# Designing a minibinder against a Chloroflexota cyclodeaminase/cyclohydrolase

This site mixes two kinds of chemistry. Its helices present tyrosines, methionines and other side chains that favor burial, while nearby arginine and lysine need water or polar partners. A binder has to accommodate both. The target is a cyclodeaminase/cyclohydrolase domain-containing protein from unclassified Chloroflexota, possibly just one domain of it, and the binder is a helical protein of 70 residues. All structures and binding effects here come from computation, not experiment.

Target sequence: MYIEKSVAEFLDRLASSNPTPGGGSGAALGGALAASLISMVCNLTIGKKGYEAVQEAMSNLLIRSEALRKELPQLLEADMRVYGKVMETYRLPRKTAEEKQAQQEAMQDALKEASRVPLTIAERCGQLVELALPAAEMGNQWAVSDAGVAAFLAEASMHAALLNVYINLASITDKGFVDETLTHIQTITEGKGELKEQVVTIVREKIGG

Starting binder: SENEKDYERAFELAKEMFFAGQQGNLKGFVDAIKRFFDVEDEYAERNGGEDISEEEIDRIFEEAQKEINK

Predicted complex (target, then binder):
């Protein structure tokens, strides 16, 4: 698994002409970084003198951020697997009309699955934008900039993952699936830009003050 | 002949498929395979509903894969 290799090795592969990892892997990793930063803020706040009132909130936030930090690398691996499924559809038999129809259906099913993985990455990154707010509001003030960094990374990664969703939707013929996915994208993104700006405002105020 | 042009077109599209695959370009791969299928359909229309043989398709894919892997 790429997540078991050095950062340098992953970056070398990402920067190469190899088909994987690609831009979708970058979005999942960006989300994982955001989750890591939120966990760091929590860990610097739990047990800290002066933060007795937020201990339960920080513990709950840490549970959420750690779940996401563990999941996003798994979604990175899933993204590469679904890519491979689409690549293999050209080998399916096409001799009979039944086989041609089955091959077309298999390609469409693989494209739908290839769209669901980056959509899940985007949704998880959207959740990380949400988690950055309590981290900025209640977390250790000496780590408040890290909550801001997490908000930027999470929002950017959310949008980056959605580019892969849009690309795959262009090849999908099931209009019901396309319409449902576009509606889901709106739910994921709604309010997230404003929420990120709210986090940044809190961070700037605490830095300045 | 028109059938030879179809085989040449199919070969070029198979190369596009494999090149897009090497580049991680999923959209390019899907677009090329759709156009490859269009060539097969045009061939069949011209040839009384009879498709390019499975053996010729396998040969085209093998040759395209080899060329891209050079």
């Amino acid at each position: 698994m790429y997540i078991e290799k050095s950062v340098a090795e992953f970056l070398d592969r990402l920067a190469s002409s190899n088909p994987t990892p690609g831009g979708g892997s970058g979005a999942a990793l960006g989300g994982a970084l955001a989750a890591s930063l939120i966990s760091m803020v929590c860990n610097l706040t739990i047990g800290k003198k002066g933060y007795e009132a937020v201990q339960e909130a920080m513990s709950n936030l840490l549970i959420r951020s750690e779940a996401l930090r563990k999941e996003l690398p798994q979604l990175l691996e899933a993204d590469m697997r679904v890519y491979g499924k689409v690549m293999e559809t050209y080998r399916l038999p096409r001799k009979t009309a039944e086989e041609k129809q089955a091959q077309q259906e298999a390609m469409q099913d693989a494209l739908k699955e290839a769209s669901r993985v980056p959509l899940t990455i985007a949704e998880r990154c959207g959740q990380l934008v949400e988690l950055a707010l309590p981290a900025a509001e209640m977390g250790n003030q000496w780590a408040v900039s890290d909550a801001g960094v997490a908000a930027f990374l999470a929002e950017a990664s959310m949008h980056a993952a959605l580019l892969n969703v849009y690309i795959n939707l262009a090849s999908i013929t099931d209009k019901g699936f396309v319409d449902e996915t576009l509606t889901h994208i709106q739910t994921i993104t709604e309010g997230k830009g404003e929420l990120k700006e709210q986090v940044v405002t809190i961070v700037r105020e605490k830095i300045g003050g | 002949s028109e059938n030879e042009k179809d085989y040449e077109r199919a070969f070029e599209l198979a190369k596009e498929m494999f090149f897009a695959g090497q580049q991680g370009n999923l959209k390019g791969f899907v677009d090329a395979i759709k156009r490859f299928f269009d060539v097969e359909d045009e061939y069949a229309e011209r040839n009384g509903g009879e498709d390019i043989s499975e053996e010729e398709i396998d040969r085209i894919f093998e040759e395209a894969q080899k060329e891209i892997n050079k």

Each round applies one or more swaps to the working design, the best binder so far, and is judged against it.

## The faces of binder helices 1 and 2

Round 1 swaps glutamate 40 to serine in helix 2. The model cannot reliably place the starting binder, so Glu40 has no known partner. When this swap is applied, predicted binding stays about the same. Ser40 makes no lasting contact with the target, and the starting sequence remains the working design.

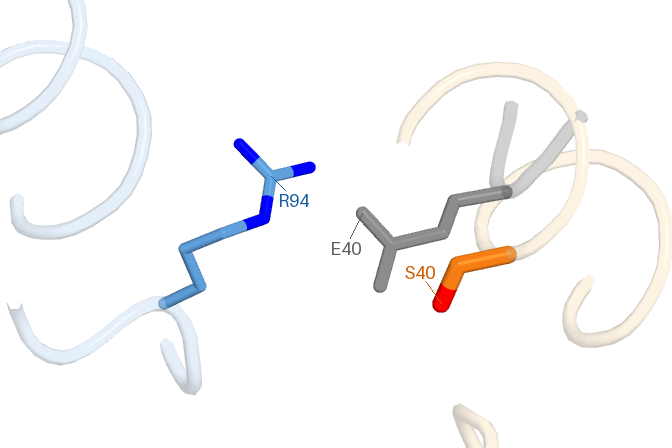
Glutamate 40 to serine near target Arg94, with the old side chain gray, the new one orange and target residues blue. These views use one predicted model apiece and draw its polar contacts as dashes; a bond that most other predictions lack is treated as absent in the text.

Round 2 swaps phenylalanine 29 to tyrosine, also in helix 2, where the old contacts are likewise unknown. Our model suggests that this enhances recognition of the target, and the swap is carried forward. The binder now has a defined position, with Tyr29 resting against target Val86 and Met87 and hydrogen bonding to the Met87 backbone. The added hydroxyl probably gives an otherwise nonpolar ring a directional anchor.

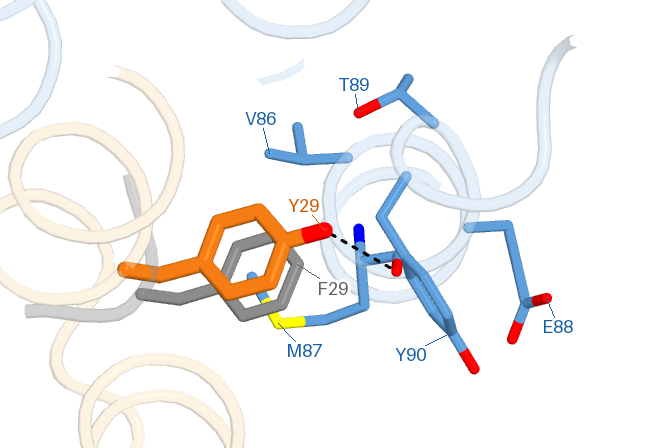
Phenylalanine 29 to tyrosine beside target Val86, Met87, Glu88, Thr89 and Tyr90.

Round 3 swaps phenylalanine 18 to tyrosine in helix 1, where the old ring lies against target Tyr90. Per the model, this probably impairs recognition severely, and it is dropped. The binder no longer docks convincingly. A hydroxyl here may be crowded, or buried without a partner.

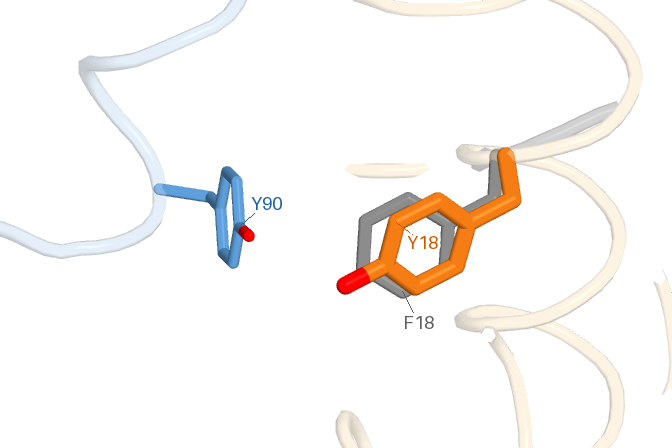
Phenylalanine 18 to tyrosine, overlaid on the working design's pose beside target Tyr90.

Round 4 swaps phenylalanine 37 to glutamine in helix 2. Phe37 leans on target Arg94 and Gln103. With glutamine in place, predicted binding falls, so Phe37 stays. Gln37 touches target Tyr90 and Arg94 and hydrogen bonds to Gln103, but binder contacts vanish elsewhere: Leu26 with target Val86, Val30 with Ser171, and the Asp51 salt bridge with Lys100. Fitting this long amide may shift the binder at the expense of more distant contacts.

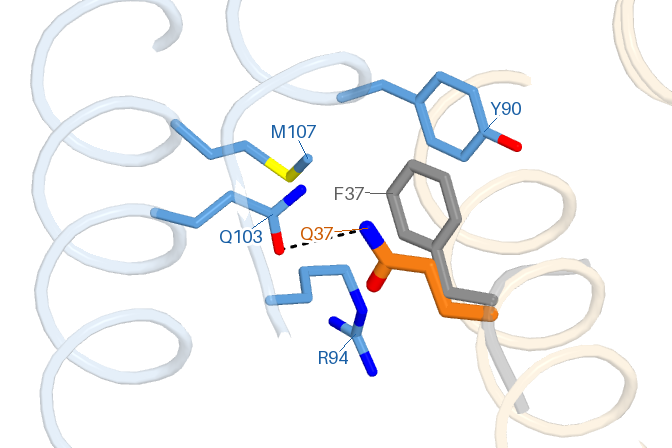
Phenylalanine 37 to glutamine near target Tyr90, Arg94, Gln103 and Met107, with the old binder overlaid on the new pose.

## The rim and the charged flank

Round 5 combines alanine 20 to tryptophan, glutamine 22 to alanine, aspartate 41 to glycine and glutamate 54 to arginine. In helix 1, Ala20 grazes target Tyr83, and Gln22 skims the target loop of Ser17, Asn18 and Pro19. Asp41 in helix 2 forms a salt bridge with target Lys100, as Glu54 in helix 3 does with Lys95.

The predicted outcome is a large loss of affinity, and the set is discarded. The variant has no reliable placement. Removing both acids and pointing an arginine toward a lysine plausibly hurts, but no single swap can be blamed.

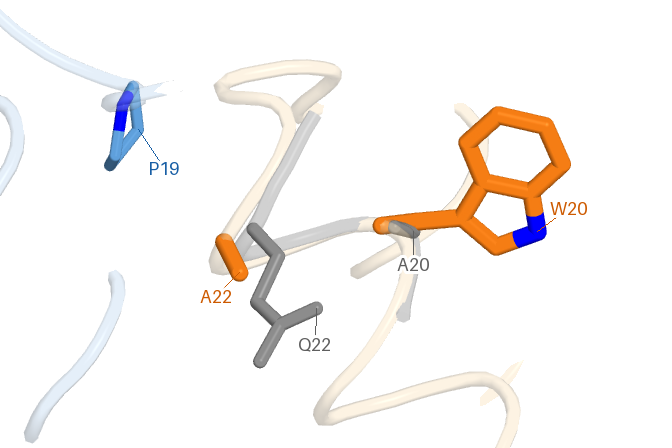
Glutamine 22 to alanine and alanine 20 to tryptophan, overlaid on the working design's pose near target Pro19.

Round 6 combines glutamine 22 to methionine, glutamate 40 to leucine, aspartate 41 to glutamate and phenylalanine 61 to lysine. Gln22 skims the same loop, Glu40 and Asp41 pair with target Arg94 and Lys100 respectively, and Phe61 in helix 3 sits against target Tyr90. When these swaps are applied, contact with the target should weaken sharply, and none is kept. The docking becomes uncertain. Losing a salt bridge or replacing a ring with a charge could each contribute.

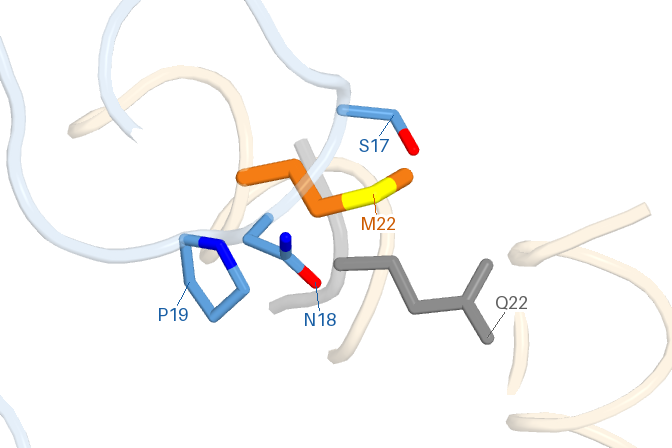
Glutamine 22 to methionine beside target Ser17, Asn18 and Pro19.

Round 7 combines glutamine 22 to isoleucine, valine 30 to histidine, phenylalanine 37 to aspartate and phenylalanine 61 to valine. Gln22 brushes the target loop, while Val30 in helix 2 meets target Leu111 and Ser171. Phe37 contacts Arg94 and Gln103, and Phe61 contacts Tyr90.

Our model suggests that the combination greatly hinders recognition, so the working design stands. No dependable complex emerges. Several nonpolar contacts are disturbed at once, which may be the cause, though the individual effects cannot be separated.

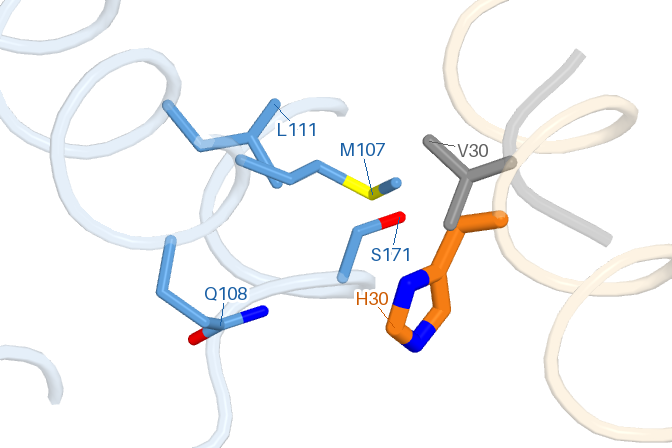
Valine 30 to histidine among target Met107, Gln108, Leu111 and Ser171.

## Around target Tyr90 and Val86

Round 8 swaps phenylalanine 61 to isoleucine, replacing a ring that lies against target Tyr90. Per the model, this probably impairs recognition, and it is not adopted. Ile61 only grazes Tyr90, although binder Val30 gains contact with target Met107. A shorter, branched side chain seems unable to cover the tyrosine as a ring does.

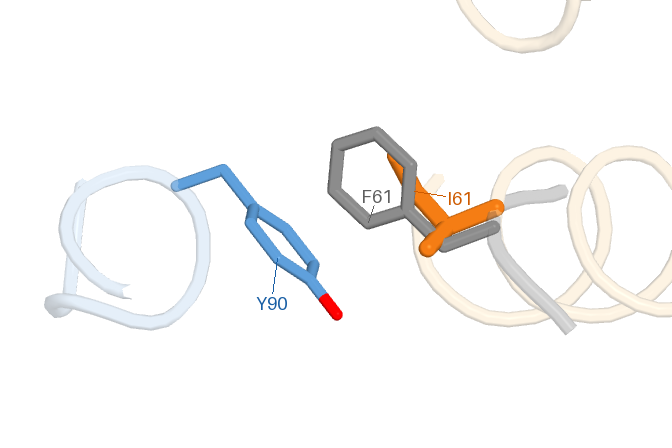
Phenylalanine 61 to isoleucine next to target Tyr90.

Round 9 swaps leucine 26 to phenylalanine in helix 2. Leu26 nestles among target Tyr83, Val86 and Leu111. With the swap in place, computed binding falls, and leucine stays.

Phe26 keeps those neighbors and adds target Asn168, while binder Tyr29 gains hydrogen bonds to target Thr89 and the backbones of Val86 and Tyr90. However, binder Val30 leaves Leu111 and Ser171, and Asp51 loses its bridge to Lys100. The larger ring may push the binder out of register, so that the new contacts cost more than they bring.

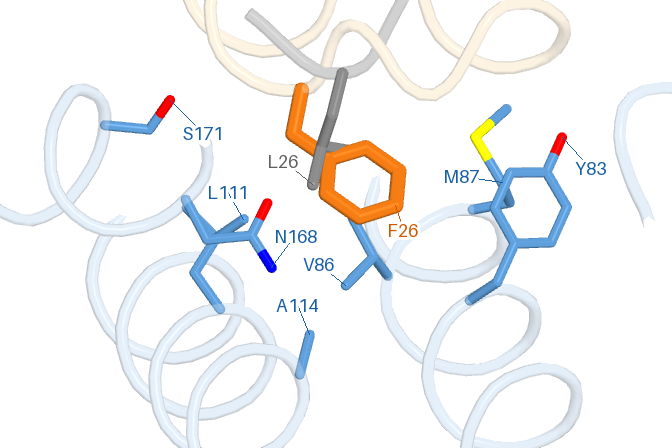
Leucine 26 to phenylalanine among target Tyr83, Val86, Met87, Leu111 and Asn168.

Round 10 swaps tyrosine 29 to isoleucine. Tyr29 covers target Val86 and Met87 and bonds to the Met87 backbone. The predicted outcome is a loss of affinity, so tyrosine is retained. With isoleucine, as with the original phenylalanine, the model cannot settle on a binding position. Both lack the hydroxyl, which supports its role as an anchor.

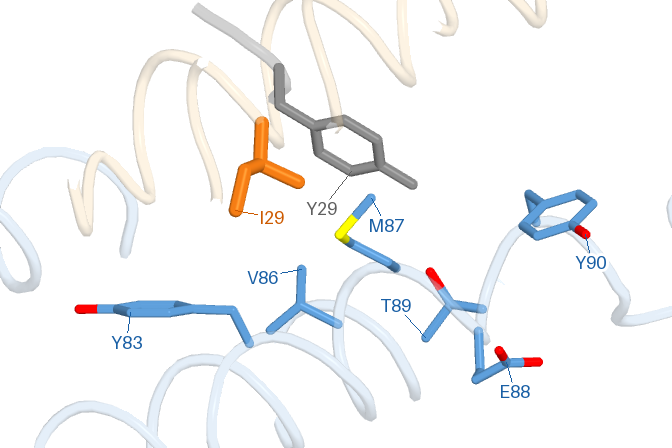
Tyrosine 29 to isoleucine beside target Tyr83, Val86, Met87, Thr89 and Tyr90.

Round 11 swaps phenylalanine 18 to methionine, at a position that contacts target Tyr90. When this is applied, contact with the target should weaken, and the swap is set aside. Met18 holds no consistent contact, though binder Asp41 gains a salt bridge to target Arg94. Together with round 3, this suggests that the position needs a rigid ring without a polar tip.

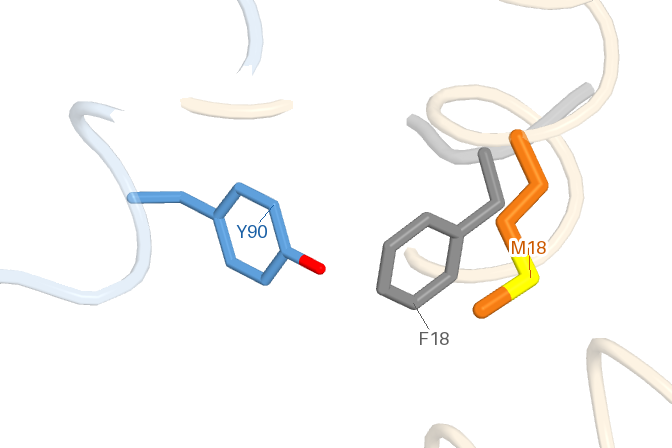
Phenylalanine 18 to methionine next to target Tyr90.

Round 12 swaps phenylalanine 61 to tyrosine, again changing a neighbor of target Tyr90. Our model suggests that recognition is essentially unaffected, and the working design keeps Phe61. Tyr61 still lies against Tyr90, so the ring appears to matter here while the hydroxyl is merely tolerated.

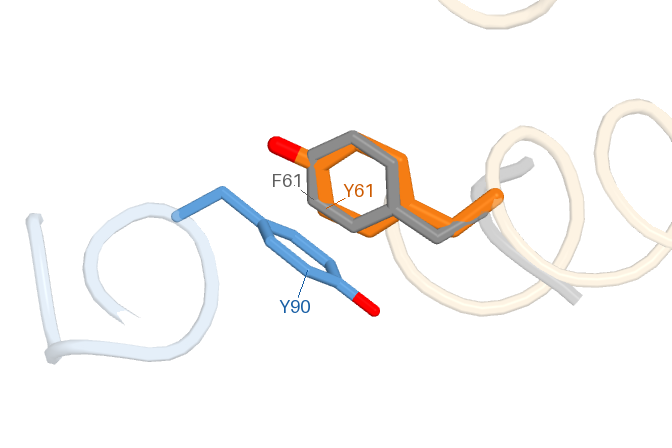
Phenylalanine 61 to tyrosine next to target Tyr90.

## From target Arg94 across to Tyr83

Round 13 swaps phenylalanine 37 to asparagine, where the ring leans on target Arg94 and Gln103. Per the model, this probably enhances recognition, and Asn37 joins the working design. It hydrogen bonds to both residues and stays close against Arg94. Binder Tyr29 also gains bonds to target Thr89 and the backbones of Val86 and Tyr90. Since glutamine fares worse, polarity alone is not the explanation; the shorter amide probably reaches these partners without displacing the binder.

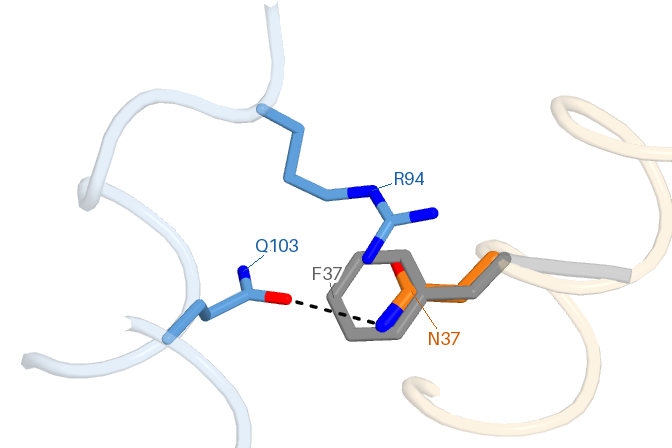
Phenylalanine 37 to asparagine beside target Arg94 and Gln103.

Round 14 swaps phenylalanine 61 to tyrosine in this new background, where Phe61 still meets target Tyr90. With tyrosine in place, predicted binding stays about level, and the swap is not taken up. The Tyr90 contact persists, and the backbone of binder Gly24 gains a hydrogen bond to target Tyr83, with no evident benefit.

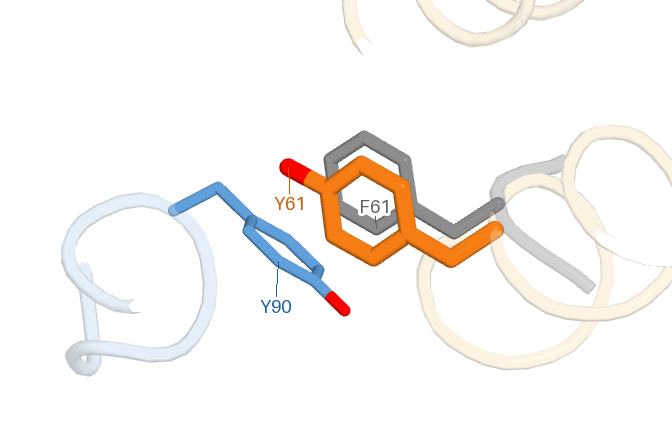
Phenylalanine 61 to tyrosine beside target Tyr90.

Round 15 swaps isoleucine 33 to leucine in helix 2. Ile33 touches target Tyr90 and Met107. The predicted outcome is a gain of affinity, and the swap is kept. Leu33 holds on to Tyr90 but loses Met107, so the contacts do not explain the gain. Leucine's greater preference for helices is one possibility.

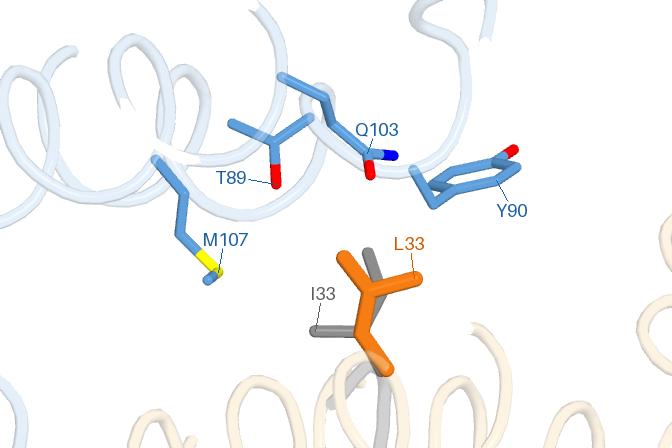
Isoleucine 33 to leucine near target Thr89, Tyr90, Gln103 and Met107.

Round 16 combines alanine 10 to leucine, methionine 17 to leucine, leucine 26 to isoleucine and phenylalanine 61 to tyrosine. In helix 1, Ala10 has no regular target partner, while Met17, like Phe61, contacts target Tyr90. Leu26 now touches target Tyr83, Val86 and Met87. When these swaps are applied, contact with the target should strengthen, and all are carried forward.

Leu10 makes no lasting target contact, Leu17 and Tyr61 stay against Tyr90, and Ile26 retains only Tyr83. Binder Tyr29 adds a bond to the target Thr89 backbone, and Val30 gains contact with Ser171. Helix 2 may seat better, but no one swap can take the credit, and Tyr61 alone makes little predicted difference in earlier rounds.

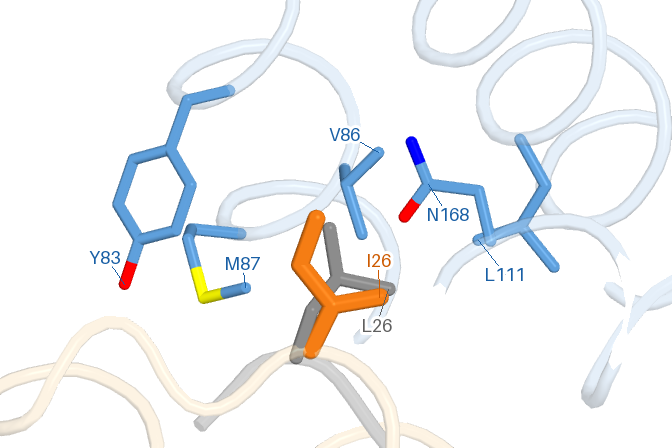
Leucine 26 to isoleucine near target Tyr83, Val86, Met87, Leu111 and Asn168.

## The whole interface

The design from round 16 is the best overall. It is predicted to bind far better than the start, with a confidently modelled interface.

Final binder: SENEKDYERLFELAKELFFAGQQGNIKGYVDALKRFNDVEDEYAERNGGEDISEEEIDRIYEEAQKEINK

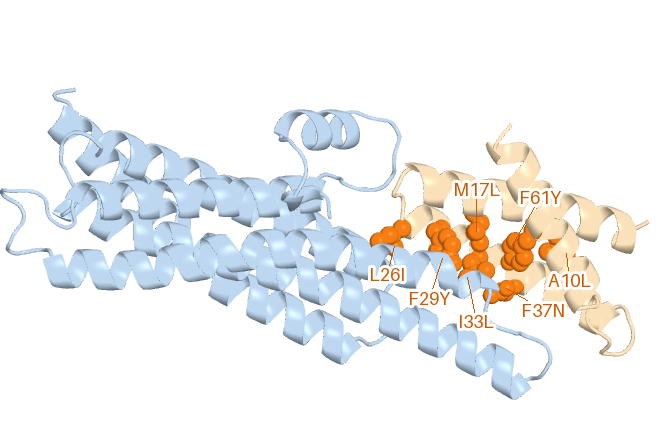
The final complex, with the target pale blue, the binder pale orange and side chains that differ from the start as orange spheres.

The predictions favor a binder that surrounds target Tyr90 with nonpolar side chains and rings: Leu17, Phe18, Leu33, and phenylalanine or tyrosine at 61. They favor tyrosine at 29, whose ring lies along the target helix while its hydroxyl can bond to the backbone and Thr89. Beside it, modest aliphatic residues at 26 and 30 cover target Tyr83, Met107, Leu111 and Ser171, and the backbones of binder Gly21 and Gly24 bond to Tyr83.

On the polar flank, the predictions favor the short amide of Asn37 against target Arg94 and Gln103. Binder Glu40, Asp41 and Asp51 supply acidic partners for target Arg94 and Lys100, although their individual worth in the docked complex is untested. Binder Glu54 touches target Lys95 but also lies near the like charge of Glu99.

The modelled results argue against tyrosine or methionine at 18, phenylalanine at 26, losing the hydroxyl at 29, glutamine at 37 and isoleucine at 61. They also discourage disrupting several salt bridges or nonpolar contacts at once. A new contact is worth judging by what it costs across the rest of the interface.